User: The target is a VOC domain-containing protein: MHVPEGFGVVTPYIFADGAEKYVRFLEAAFDAREIGRSMAPNGRIANCQLQFSVTTIMISEASEQFPATRAAHYLYVADADAAMAKAVQAGAEKIMDVGDMPYGDRQGGVRDPAGNIWWVSQRLTDEPYF

The starting nanobody, numbered sequentially like the target, is: QVQLVESGGGLVQAGGSLRLSCTASGRTESIFLMAWFRQAPGKERDRVSAINRSGTRTWYHDSVKGRFTISRDNAKNTVYLQMNSLKPEDTAVYYCAAGAADPDSPPPFNSYWGQGTQVTVSS

All structures and effects here are computed, not measured, and come from comparing predicted interfaces.

What happens when the nanobody's Leu33 goes to Val and Arg57 to Trp?

Expert: Computed binding goes up sharply, and this candidate becomes the template. In CDR1, Val33 touches the target's Pro102 and Tyr103, as leucine does. In CDR2, Trp57 keeps arginine's contact with the target's Pro128 and its hydrogen bond to the Phe130 backbone, while adding Glu127. A broad ring may suit this loop, though the two substitutions share the credit.

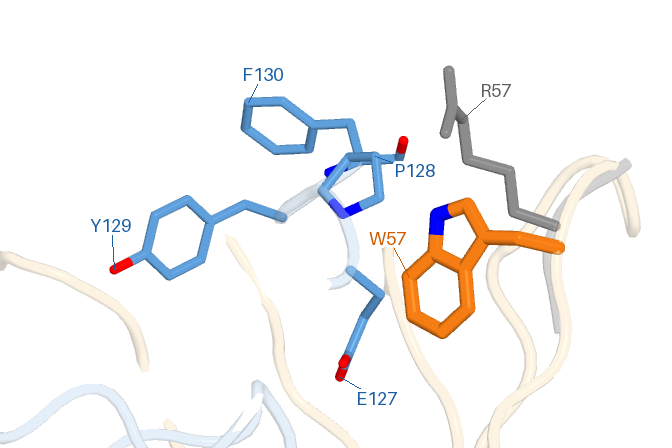
Arg57 to Trp beside target residues Glu127 to Phe130, with the old side chain gray, the new one orange and the target blue. Dashes in these pictures mark polar contacts in a single prediction; only those that persist from model to model count as bonds in the text.

User: What about Trp57 to Leu with Ser111 to Leu?

Expert: That is expected to hurt badly. In the template, Trp57 lies along the target's Glu127 and Pro128, and CDR3's Ser111 meets its Pro102. The candidate has no reliable predicted placement, so contacts cannot explain the drop.

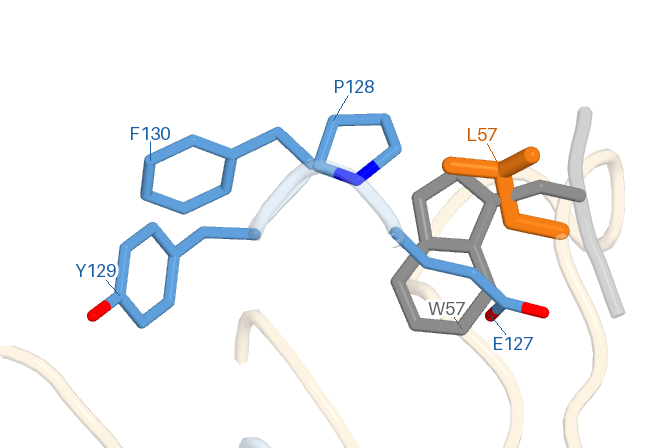
Trp57 to Leu, with target residues Glu127 to Phe130.

User: And Trp57 back to Arg, plus Gly99 to Ala?

Expert: Computed binding falls steeply. Arg57 holds the target's Pro128 but loses Glu127 and the hydrogen bond to Phe130. In CDR3, Ala99 rests against the target's Pro102 and Tyr103, where glycine only grazes Pro102. Losing the ring is a plausible cause, but it is not isolated.

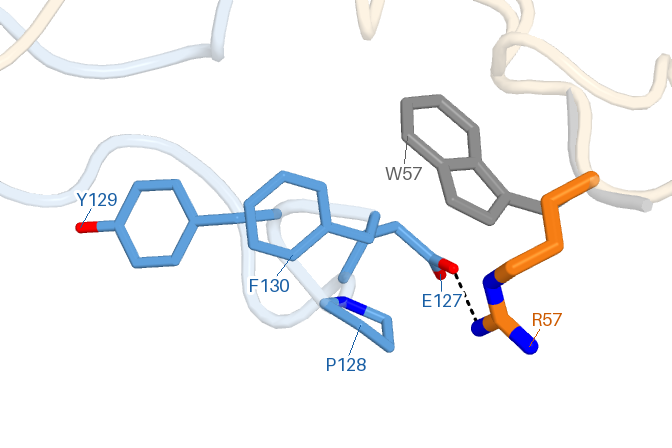
Trp57 to Arg near the target's Glu127, Pro128 and Phe130.

User: How do Phe32 to Tyr, Ala98 to Ser and Pro108 to Gly fare?

Expert: Together they are expected to hurt. Tyr32 in CDR1 keeps the target's Tyr103 and Phe130 but loses Tyr129. Position 98 skims the target's Pro102 either way. Gly108 gives up proline's contacts with the target's Tyr74 and Trp119, probably removing useful nonpolar surface and stiffness from CDR3.

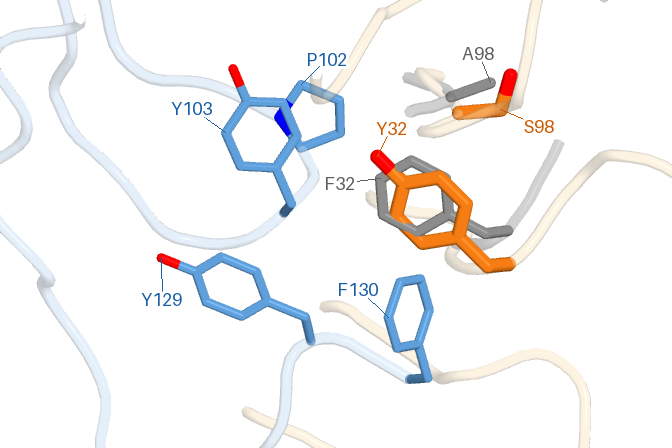
Phe32 to Tyr and Ala98 to Ser, with the target's Pro102, Tyr103, Tyr129 and Phe130.

User: Suppose Phe32 goes to Trp, Gly99 to Gln and Ser111 to Ala?

Expert: Computed binding drops a long way. Trp32 and Ala111 keep their predecessors' partners, while Gln99 presses against the target's Pro102 and Tyr103. Elsewhere, the nanobody's Arg47 loses a salt bridge to the target's Glu127, and its Phe109 trades Tyr129 for Trp119. The added bulk may be displacing neighbors.

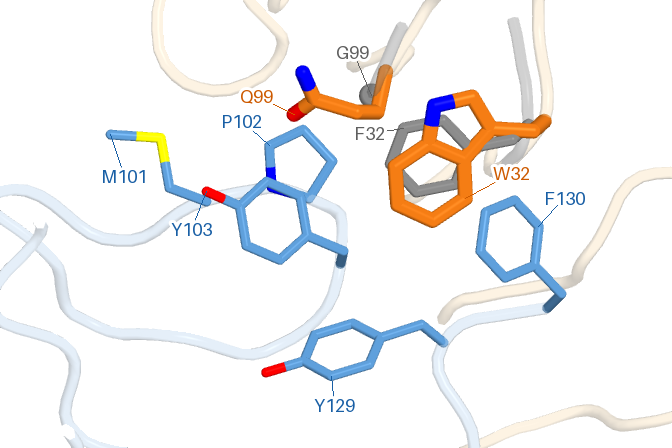
Phe32 to Trp and Gly99 to Gln, with the target's Pro102, Tyr103, Tyr129 and Phe130.

User: What do Asn52 to Val, Trp57 to Asn and Phe109 to Trp do?

Expert: They lower computed binding. In CDR2, Val52 preserves contact with the target's Phe130. In CDR3, Trp109 adds that residue to phenylalanine's partners, Tyr103 and Tyr129. But Asn57 only brushes the target's Pro128 and Phe130, and its lost packing and hydrogen bond may outweigh the gain.

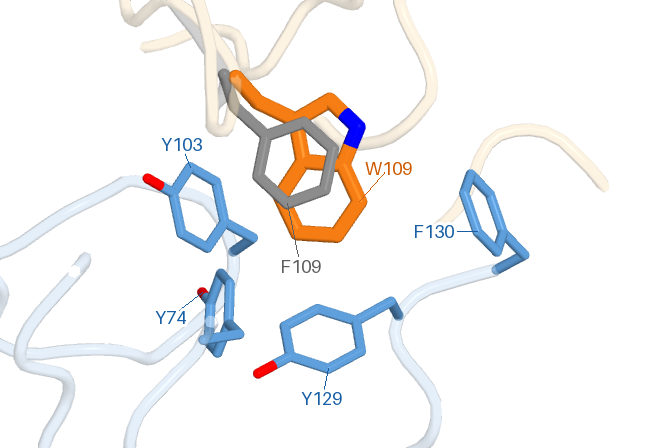
Phe109 to Trp among the target's Tyr74, Tyr103, Tyr129 and Phe130.

User: How about Pro107 to Gly and Ser111 to Val?

Expert: This pair is expected to help, and both enter the template. Val111 meets the target's Pro102 as serine does, but its nonpolar branches plausibly suit the ring better. Gly107 in CDR3 mostly releases the target's Trp119. The nanobody's Trp57 gains a hydrogen bond to the target's Pro128 backbone, although the Arg47 salt bridge disappears. Neither substitution can be credited separately.

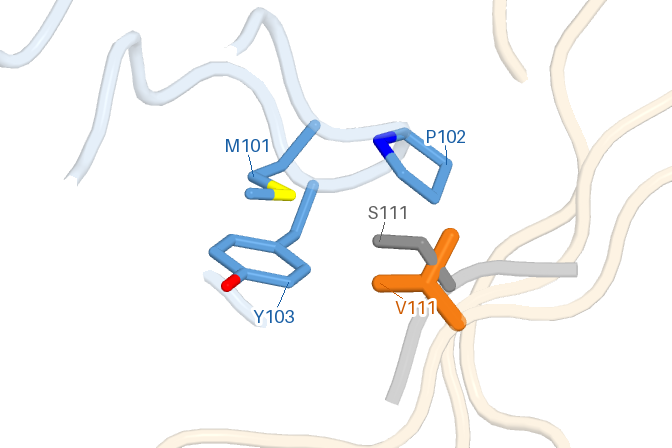
Ser111 to Val beside the target's Met101, Pro102 and Tyr103.

User: What follows from Gly99 to Asn with Phe109 to Leu?

Expert: A large fall in computed binding. Asn99 gains packing against the target's Pro102 and Tyr103, plus a hydrogen bond to the Tyr103 backbone. Leu109, however, leaves the target's Tyr103, Tyr129 and Phe130 for Trp119. That aromatic cluster may need a ring opposite it.

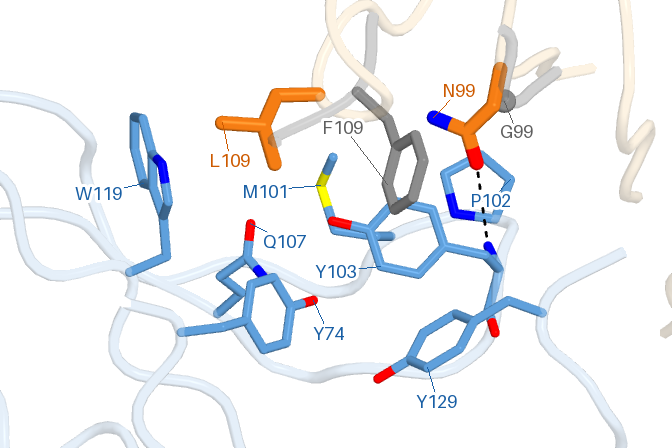
Phe109 to Leu and Gly99 to Asn, with target residues including Pro102, Tyr103, Trp119 and Tyr129.

User: And Phe32 to Pro with Phe109 to Ala?

Expert: Computed binding goes down heavily. Both phenylalanines touch the target's Tyr103, Tyr129 and Phe130, whereas Pro32 retains only Phe130 and Ala109 moves to Met96. The nanobody's Val33 also loses its hold on the target's Pro102 and Tyr103, suggesting that the two rings help seat the interface.

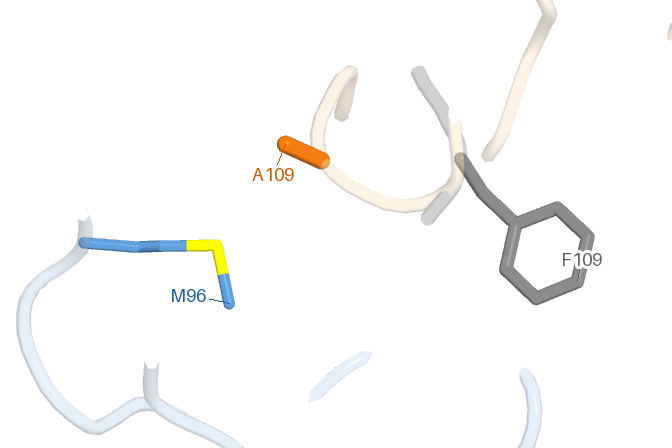
Phe109 to Ala near the target's Met96, with the old binder overlaid on the new pose.

User: What about Glu29 to Phe, Phe32 to Tyr and Trp57 to Lys?

Expert: These are expected to hurt greatly. Glu29 in CDR1 has no lasting partner in the template, while Phe32 and Trp57 both engage the target's C-terminal loop. No dependable pose emerges for the candidate, leaving the cause open.

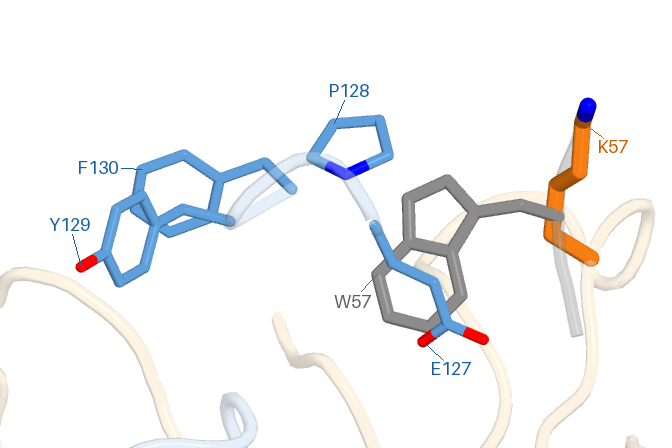
Trp57 to Lys, shown with target residues Glu127 to Phe130.

User: How does Phe32 to Trp do alongside Val33 to Lys?

Expert: Computed binding is much lower. Trp32 keeps all of phenylalanine's partners. Lys33 drops the target's Pro102 and forms a salt bridge with Glu127 and hydrogen bonds to the Pro128 and Tyr129 backbones, but also approaches its positive Arg123. Repulsion and the cost of burying a charge could outweigh those new bonds.

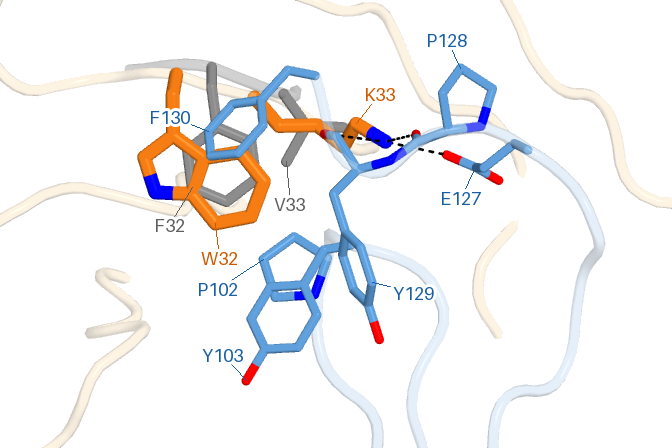
Val33 to Lys and Phe32 to Trp, with the target's Pro102, Tyr103 and Glu127 to Phe130.

User: And Gly107 to Ala with Phe109 to Met?

Expert: The combination is expected to hurt. Ala107 loses glycine's faint touch on the target's Trp119. Met109 settles on that tryptophan, abandoning Tyr103, Tyr129 and Phe130. As with leucine, a nonpolar chain seems a poor stand-in for the ring.

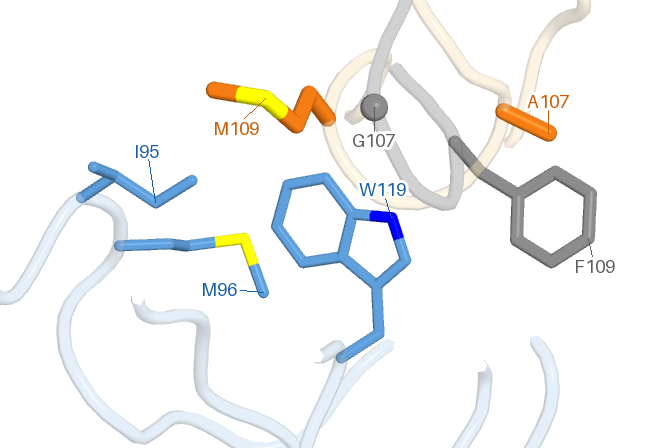
Phe109 to Met and Gly107 to Ala near the target's Ile95, Met96 and Trp119, with the old binder overlaid on the new pose.

User: What happens with the nanobody's Ala35 to Thr, Gly99 to Ala and Asp102 to Glu?

Expert: Computed binding goes up, and all three join the template. Thr35 in CDR1 keeps alanine's packing on the target's Pro102 and adds a hydrogen bond to its backbone, while the nanobody's Arg47 loses one there. Ala99 meets the target's Tyr103, and CDR3 position 102 stays out of steady contact. Threonine's hydroxyl may contribute. Ala99 also appears in an earlier losing candidate, so its own effect is unclear.

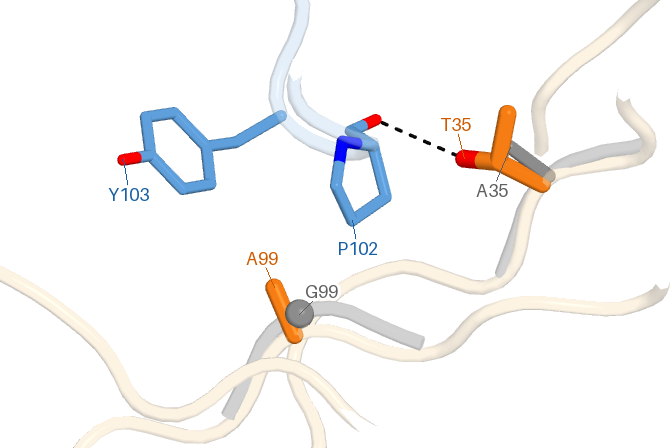
Ala35 to Thr and Gly99 to Ala beside the target's Pro102 and Tyr103.

User: What about Asn52 to Gly and Ala97 to Tyr?

Expert: They are expected to hurt severely. In the template, Asn52 touches the target's Phe130 and CDR3's Ala97 sits against its Pro102. Tyrosine may be too large there, but the candidate yields no trustworthy pose to confirm it.

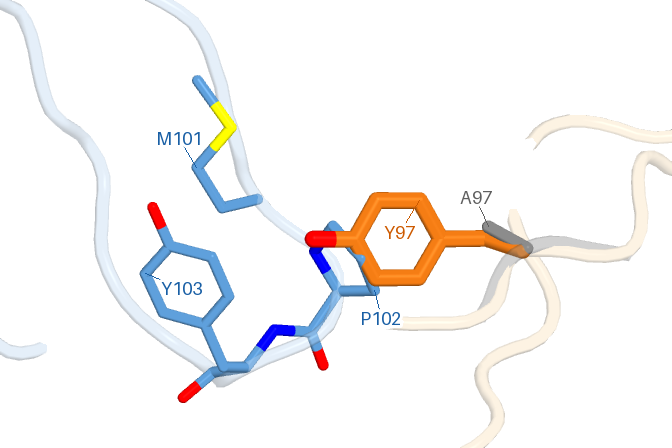
Ala97 to Tyr overlaid on the earlier pose, with the target's Met101, Pro102 and Tyr103.

User: And Pro108 to Ser with Val111 to His?

Expert: Computed binding plunges. Pro108 nestles among the target's Tyr74, Met96, Gln107 and Trp119, and Val111 against its Pro102. More polar replacements may suit these surfaces poorly, though the candidate's placement is too uncertain to say.

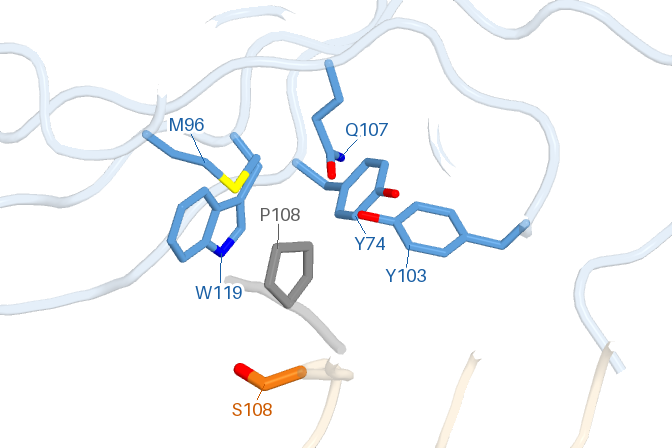
Pro108 to Ser overlaid on the earlier pose, with the target's Tyr74, Met96, Tyr103, Gln107 and Trp119.

User: Which design comes out best?

Expert: The template carrying Val33, Thr35, Trp57, Ala99, Glu102, Gly107 and Val111, with a confidently modelled interface and computed binding far above the start: QVQLVESGGGLVQAGGSLRLSCTASGRTESIFVMTWFRQAPGKERDRVSAINRSGTWTWYHDSVKGRFTISRDNAKNTVYLQMNSLKPEDTAVYYCAAAAAEPDSPGPFNVYWGQGTQVTVSS

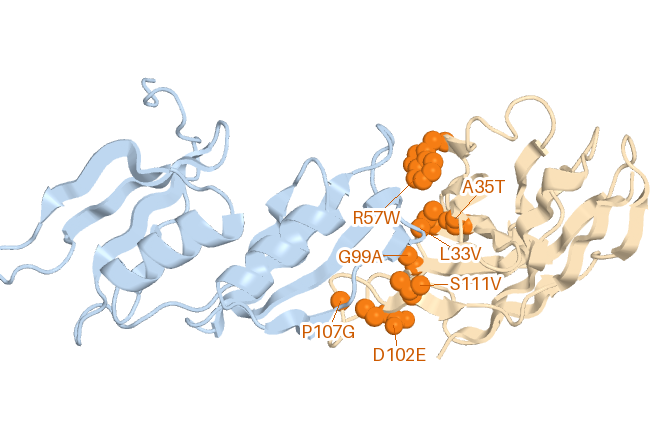
The whole final complex, with the target pale blue, the nanobody pale orange and side chains that differ from the start as orange spheres.

User: What does this target want from a binder?

Expert: The predictions favor compact side chains around the target's Pro102 and Tyr103, supplied by the nanobody's Val33, Thr35, Ala97, Ala99 and Val111, with Thr35 bonding to the backbone. They also favor rings: Phe32 and Phe109 at the target's Tyr103, Trp57 along its C-terminal loop, and Pro108 against its Tyr74 and Trp119. From the framework, Phe37 covers target residues Asp100 to Pro102, and Glu44 forms a salt bridge with Arg106.

The predictions disfavor removing the rings at nanobody positions 32, 57, 108 and 109, placing lysine at 33, or using large side chains at 97, 99 and 111. Every candidate combines substitutions, so these preferences are inferred from patterns across them.